# Swapping residues in a nanobody against ATP synthase subunit delta

The target was ATP synthase subunit delta from Cyanobacteriota.

Target sequence: MTSTSQLFDPYAEALMAIAREQGLEDRFGEDAALFRSTLAASADLRHLLENPTLFSSQKKAVLNQVFGSSVHPLVLNFLNLLVDRNRIAFLDGIADRYQALLRKLRNVVRADVSSAVPLTEAQVQVITEKVKQLTGAAGVEIESQVDADLLGGVIIKVGSQVLDASLRGQLKRISISLAA

Starting nanobody, numbered sequentially along the chain: QVQLVESGGGLVQAGGSLRLSCAASGLTDDIRATAWFRRAPGKEREFVAAIRKFLGLEYYADSVKGRFTISRDHAKNTVSLQMNSLRPEDTAVYYCAASTDRDIRDLRNENSYDYWGQGTRVTVSA

Structure prediction before any mutation:
Amino acid sequence: MTSTSQLFDPYAEALMAIAREQGLEDRFGEDAALFRSTLAASADLRHLLENPTLFSSQKKAVLNQVFGSSVHPLVLNFLNLLVDRNRIAFLDGIADRYQALLRKLRNVVRADVSSAVPLTEAQVQVITEKVKQLTGAAGVEIESQVDADLLGGVIIKVGSQVLDASLRGQLKRISISLAA
Amino acid sequence: QVQLVESGGGLVQAGGSLRLSCAASGLTDDIRATAWFRRAPGKEREFVAAIRKFLGLEYYADSVKGRFTISRDHAKNTVSLQMNSLRPEDTAVYYCAASTDRDIRDLRNENSYDYWGQGTRVTVSA
Repeated sequence: MTSTSQLFDPYAEALMAIAREQGLEDRFGEDAALFRSTLAASADLRHLLENPTLFSSQKKAVLNQVFGSSVHPLVLNFLNLLVDRNRIAFLDGIADRYQALLRKLRNVVRADVSSAVPLTEAQVQVITEKVKQLTGAAGVEIESQVDADLLGGVIIKVGSQVLDASLRGQLKRISISLAA
Repeated sequence: QVQLVESGGGLVQAGGSLRLSCAASGLTDDIRATAWFRRAPGKEREFVAAIRKFLGLEYYADSVKGRFTISRDHAKNTVSLQMNSLRPEDTAVYYCAASTDRDIRDLRNENSYDYWGQGTRVTVSA
């Protein structure tokens, strides 16, 4: 939501500034993706980080145990800063905002794909190439979901545009203008 | 350990196309980036193209942009370089390189890559 982005933007921009100074924008992007997937997979971790009765030292110890061997040391320091500023509960939103900044920096578009059954690797590659051709992007980040109510075919969202296509023949309609 | 084997080199006329392949074996899940470099006779080895595992970001030297395309194969253990509109100045030995370093700062720098193939020769005749 637009109002919550004001809470996340300063921290995401600070993280990006550190990354750019170090030439590690893509590595910090990998670390941000790890935050999001780890938080999505563990409600216990989310609840722990949101708990106002835990001391900062306890939250930092958990963050070090969960992430200390996997993320860059500067990123771990950033997590500790969020704890000190009482902003660690915003970690998922901050990571999402960082990834958006990185996509802009790298000319990557996000394609949200809904399909009746899980996409095969071949279908993902076909969609990726068509989106690159139509948008001129250097890369495509596909985020897929299964929606059994579609019965068949795919829905592809790129930016504000939505392409509703069944799998038969409708992949050619992906070539219809995706330009804003 | 990672081992890289290039294939697909050969002789082609100017304006033609070749597809190079780089097959990786060993601890391939650790690969974070794969690149192609080339060495023309009498020149130093130079960057051609790279693909980063994260987001599939593609990088190209200015001299090949729009003509060459780097891609990961469906099998994910092979990285390919499609070379179109070849020119005599593209004549070189082409090397595949890979990095397992999570902290790669410059994908265009040959020192970022720890693993190298033997090279495959490409000759473009006038």

All structures and binding effects described here were predicted, and none was measured.

## Mutant 1

The first mutant carried p.Phe54Val/p.Arg108Glu. In the binder's CDR2 loop, Phe54 lay against target Gly29, Glu30 and Leu102, while Arg108 in CDR3 had no consistent partner.

Predicted binding was weaker, so the starting design remained the parent sequence. The mutant could not be placed reliably on the target. Valine may have been too small to replace the ring, although the charge reversal could also have mattered.

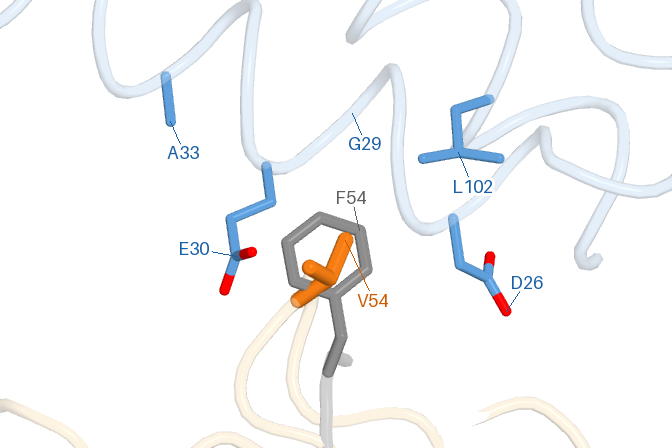
The p.Phe54Val swap near target Gly29, Glu30 and Leu102, with the old side chain gray, the new one orange and target residues blue. Dashes in these pictures mark polar contacts in a single prediction; the text counts only contacts that most of the models share.

## Mutant 2

The swaps p.Glu58Asp/p.Asp103Tyr/p.Ile104Asn involved two salt bridges, from binder Glu58 to target Lys132 and from binder Asp103 to target Arg27. Binder Ile104 made no lasting contact.

The result was much weaker predicted binding, and no dependable complex emerged. Shortening one acid and replacing the other with a bulky ring may have disturbed both loops' fit.

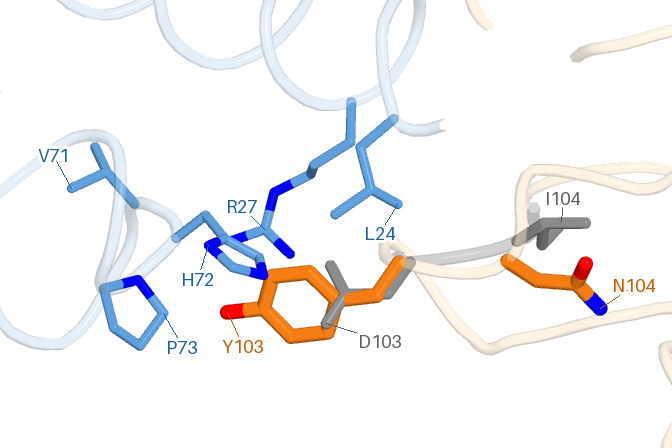
The p.Asp103Tyr/p.Ile104Asn swaps, overlaid on the parent's pose, near target Leu24, Arg27 and His72.

## Mutant 3

Next came p.Leu55His/p.Arg102Tyr. Binder Leu55 touched target Leu102 and Glu141. Binder Arg102 paired with target Asp31, hydrogen-bonded to the backbone of target Ser70 and lay against the like-charged target Arg27.

This mutant was predicted to bind more weakly, and its contacts were uncertain. Polar histidine may have suited target Leu102 poorly, or tyrosine may have fitted badly in place of the flexible arginine.

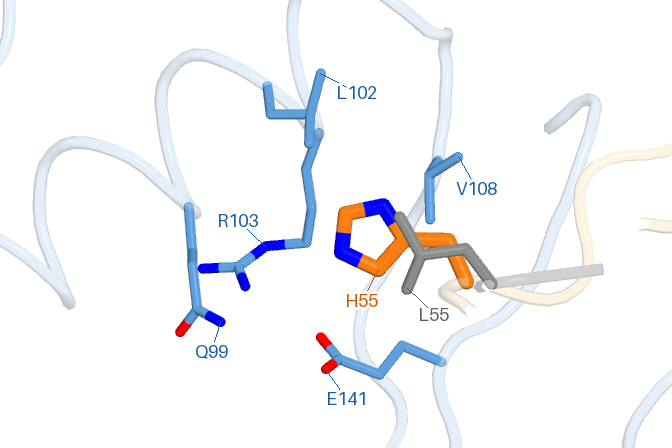
The p.Leu55His swap beside target Leu102, Arg103, Val108 and Glu141.

## Mutant 4

In p.Phe54Thr/p.Arg102Lys, threonine replaced the ring facing target Gly29, Glu30 and Leu102, and lysine replaced the arginine paired with target Asp31.

Predicted binding weakened, leaving no trustworthy model of the interface. Since lysine preserved the charge, side-chain size or hydrogen-bonding geometry at either position was a likelier cause.

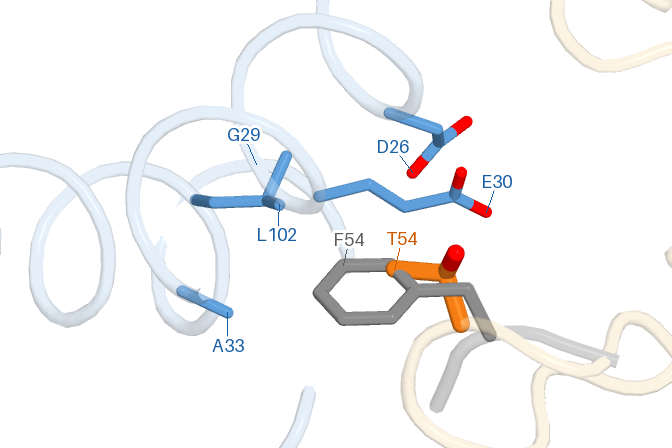
The p.Phe54Thr swap beside target Gly29, Glu30 and Leu102.

## Mutant 5

This mutant combined p.Arg52Asn/p.Leu57Asp/p.Arg105Tyr. Binder Arg52 formed salt bridges with target Asp26 and Glu30, binder Leu57 rested on target Arg106 and Val108, and binder Arg105 touched target Leu24.

Modelled binding was far weaker, and the binder's position was unresolved. Removing a positive charge beside two acids, or putting a carboxylate beside valine, could each have been costly.

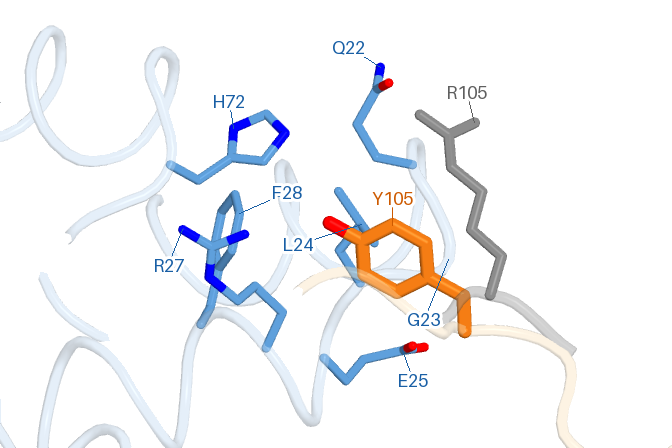
The p.Arg105Tyr swap, overlaid on the parent's pose, near target Gln22, Gly23 and Leu24.

## Mutant 6

Both swaps in p.Asp103Gly/p.Arg105Lys lay in CDR3, where the aspartate met target Arg27 and the arginine met target Leu24.

Together they made predicted binding much weaker, and the parent sequence was still the starting design. No reliable contacts could be assigned. Glycine removed the acidic side chain and may have loosened the loop, but its effect was not separated from the lysine's.

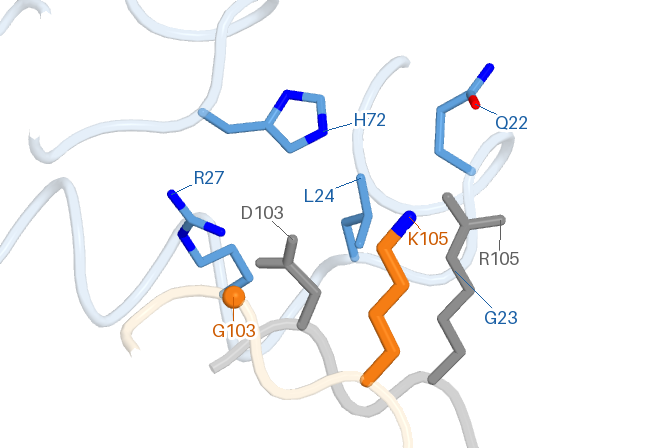
The p.Asp103Gly/p.Arg105Lys swaps near target Gly23, Leu24 and Arg27.

## Mutant 7

The swaps p.Phe54Leu/p.Leu55Tyr changed two CDR2 neighbours. Both old residues touched target Leu102, with the phenylalanine also reaching target Gly29 and Glu30, and the leucine target Glu141.

Predicted binding was stronger, and this mutant became the parent sequence. Binder Leu54 now lay against target Asp26, while binder Tyr55 spread across target Leu102, Arg103, Val108 and Glu141. Moving the aromatic ring along by one position probably covered this partly hydrophobic patch better, although neither swap was tested alone.

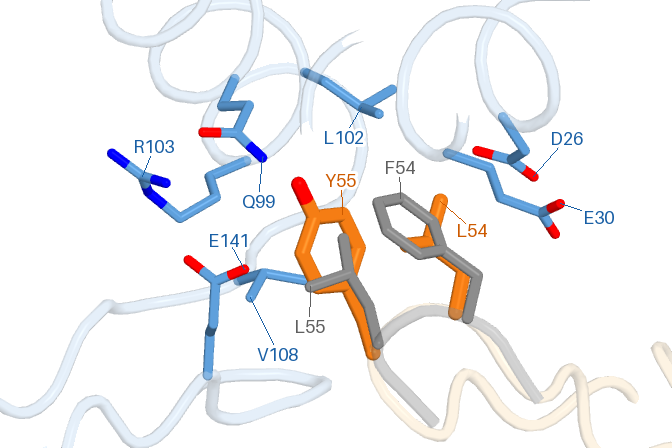
The p.Phe54Leu/p.Leu55Tyr swaps among target Asp26, Leu102, Arg103, Val108 and Glu141.

## Mutant 8

The next pair was p.Arg52Lys/p.Glu110Pro. In the new parent sequence, Arg52 touched target Asp26 and formed a salt bridge with it, whereas Glu110 in CDR3 had no regular contact.

The pair gave stronger predicted binding and was carried forward. Binder Lys52 kept the same interactions and Pro110 gained none, so the contacts did not explain the gain. Proline may have stiffened CDR3 in a useful shape.

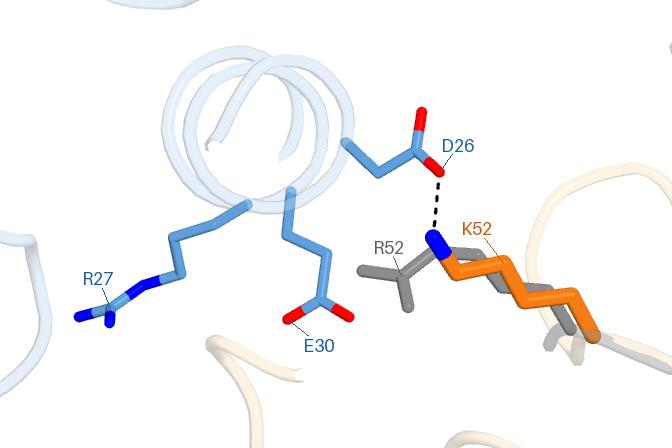
The p.Arg52Lys swap beside target Asp26, Arg27 and Glu30.

## Mutant 9

With p.Tyr55Phe/p.Arg105Val, the binder ring on target Leu102, Arg103, Val108 and Glu141 gave up its hydroxyl. Binder Arg105 had touched target Leu24 and hydrogen-bonded to the backbone of target Gln22.

Binding was predicted to be weaker, and neither swap was kept. Binder Phe55 retained the ring's partners and binder Leu57 gained contact with target Val108, but Val105 only grazed target Gly23. The lost arginine contacts seemed the likelier cause, though a role for the hydroxyl remained possible.

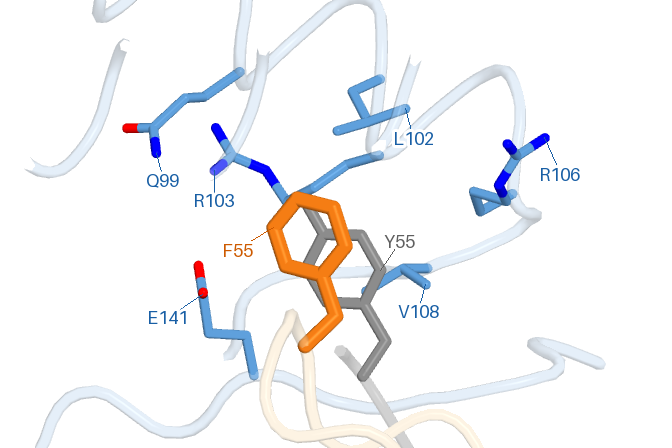
The p.Tyr55Phe swap among target Leu102, Arg103, Val108 and Glu141.

## Mutant 10

The swaps p.Arg32Tyr/p.Tyr55Leu replaced a CDR1 arginine paired with target Glu30 and the tyrosine covering the patch around target Leu102.

Far weaker predicted binding followed, with no credible docked arrangement. Giving up a salt bridge and a broad aromatic contact together was a plausible reason.

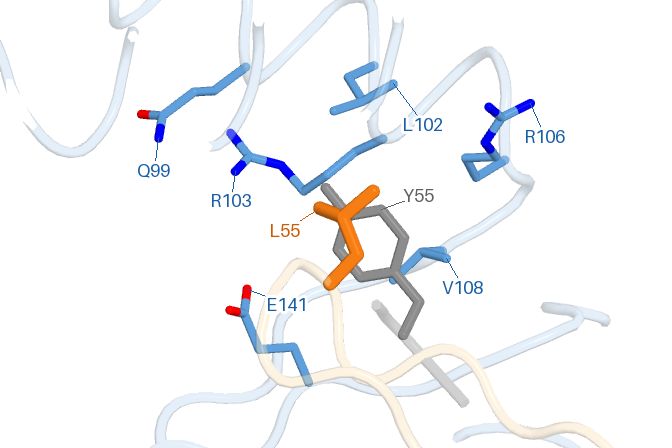
The p.Tyr55Leu swap near target Leu102, Arg103, Val108 and Glu141.

## Mutant 11

This mutant carried p.Leu57Phe/p.Arg102Tyr/p.Arg105Thr. Binder Leu57 rested on target Arg106 and Ala138. Binder Arg102 bridged to target Glu30 and Asp31 and also met Arg27 and Ser70, while binder Arg105 reached target Gln22 and Leu24.

Predicted binding became much weaker, and the new contacts could not be established. The two rings may have crowded their sites, and threonine was probably too short to match arginine's reach.

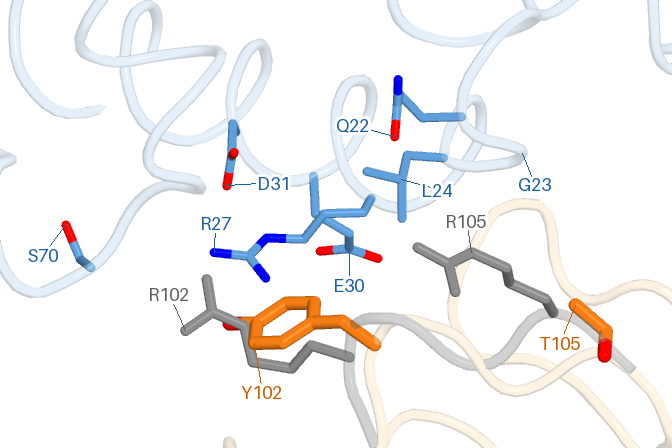
The p.Arg102Tyr/p.Arg105Thr swaps near target Gln22, Leu24, Arg27, Glu30 and Asp31.

## Mutant 12

In p.Leu54Lys/p.Tyr55Lys/p.Asp103Glu, lysines replaced the residues on target Asp26 and the Leu102 patch. Binder Asp103 had lain against target Leu24 and Arg27, forming a salt bridge with the latter.

Computed binding was far weaker, without a well-defined complex. Binder Lys55 would have brought positive charge toward a hydrophobic patch bordered by target Arg103, and the longer glutamate may have fitted poorly.

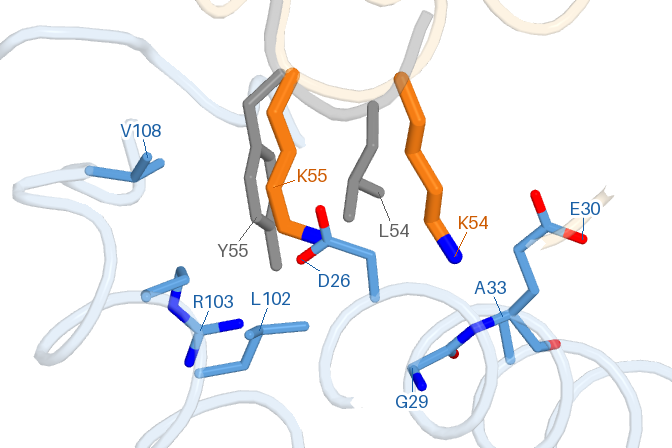
The p.Leu54Lys/p.Tyr55Lys swaps, overlaid on the parent's pose, near target Asp26, Leu102 and Arg103.

## Mutant 13

The swaps p.Arg32Asn/p.Lys52Gln put neutral amides in place of the binder's salt-bridge partners for target Glu30 and Asp26, respectively.

They yielded weaker predicted binding. Binder Asn32 scarcely reached target Glu30, while binder Gln52 hydrogen-bonded to target Asp26. Neutral polar groups apparently served this acidic surface less well than positive charges.

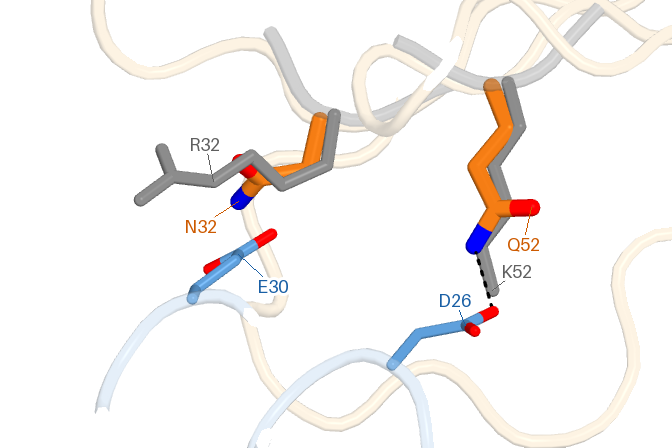
The p.Arg32Asn/p.Lys52Gln swaps beside target Asp26 and Glu30.

## Mutant 14

The combination p.Arg32Tyr/p.Lys52Arg/p.Tyr55Leu changed the binder residues facing target Glu30, Asp26 and the Leu102 patch, respectively.

Predicted binding was much weaker, so mutant 8 remained the parent sequence. The binder found no convincing placement. As in mutant 10, the missing salt bridge and aromatic contact were likely causes, and restoring binder Arg52 did not make up for them.

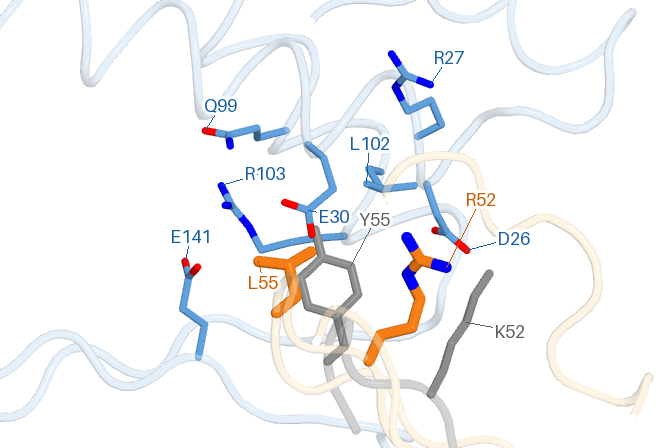
The p.Lys52Arg/p.Tyr55Leu swaps near target Asp26, Glu30, Leu102 and Glu141.

## Mutant 15

The swaps here were p.Leu57Ile/p.Asp101Asn/p.Arg102Ser. Binder Leu57 touched target Arg106 and Ala138, and binder Asp101 had no stable partner. Binder Arg102 engaged target Glu30, Asp31 and Ser70 but sat against the positive target Arg27.

Predicted binding grew stronger, and all three swaps were kept. Binder Ile57 held the same contacts, and Asn101 gained none. Binder Ser102 nestled against target Asp26 and Arg27 and hydrogen-bonded to target Glu30.

Nearby, binder Asp103 lost its salt bridge to target Arg27 but gained contact with target Gly23 and a hydrogen bond to the backbone of target Glu25, despite that residue's like charge. Binder Arg105 lost its hydrogen bond to target Gln22. The small serine may have relieved repulsion and let CDR3 resettle, although no swap was isolated.

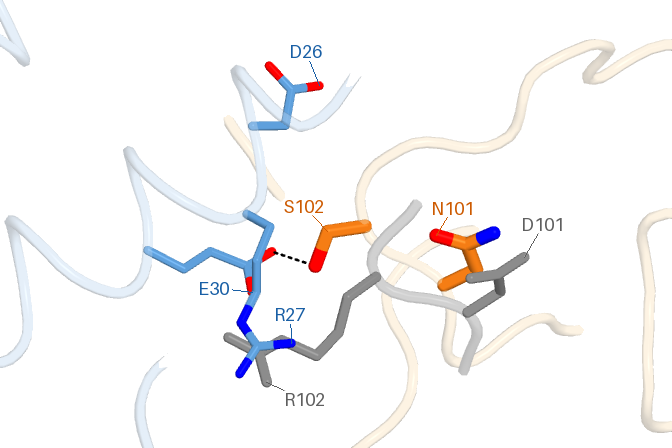
The p.Asp101Asn/p.Arg102Ser swaps near target Asp26, Arg27 and Glu30, with the old binder overlaid on the new pose.

## What the target favored

Mutant 15 was the best design, accumulating p.Arg52Lys/p.Phe54Leu/p.Leu55Tyr/p.Leu57Ile/p.Asp101Asn/p.Arg102Ser/p.Glu110Pro. Its predicted binding was far stronger than the starting design's, and its interface was modelled with moderate confidence.

Final sequence: QVQLVESGGGLVQAGGSLRLSCAASGLTDDIRATAWFRRAPGKEREFVAAIKKLYGIEYYADSVKGRFTISRDHAKNTVSLQMNSLRPEDTAVYYCAASTNSDIRDLRNPNSYDYWGQGTRVTVSA

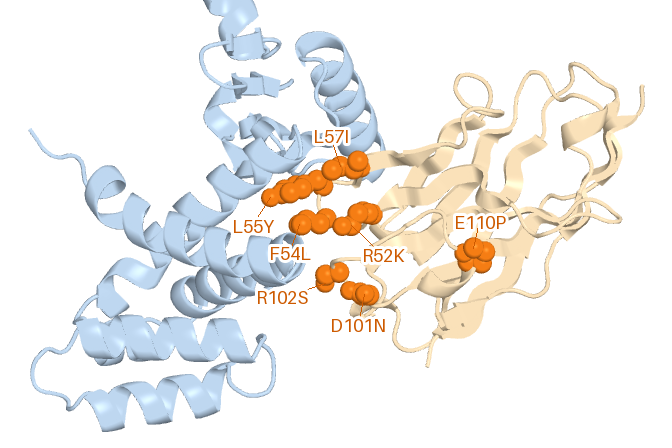
The final complex, with the target pale blue, the binder pale orange and side chains that differ from the start as orange spheres.

Because every mutant combined swaps, preferences at single positions remained inferences. The predictions favored positive side chains at binder positions 32 and 52, facing target Glu30 and Asp26, and retained binder Glu58 opposite target Lys132. They also favored tyrosine at binder position 55, over target Leu102 and Val108, flanked by the aliphatic Leu54 and Ile57.

In CDR3, the predictions favored a small polar residue at 102 and aspartate at 103, which ultimately hydrogen-bonded to the backbone of target Glu25, Asp26 and Arg27. Every mutant that replaced binder Asp103 or Arg105 had weaker predicted binding, although the final contacts did not explain the arginine's value. The predictions also argued against neutral residues at binder positions 32 and 52, valine or threonine at 54, lysines at 54 and 55, aspartate or phenylalanine at 57, and tyrosine at 102.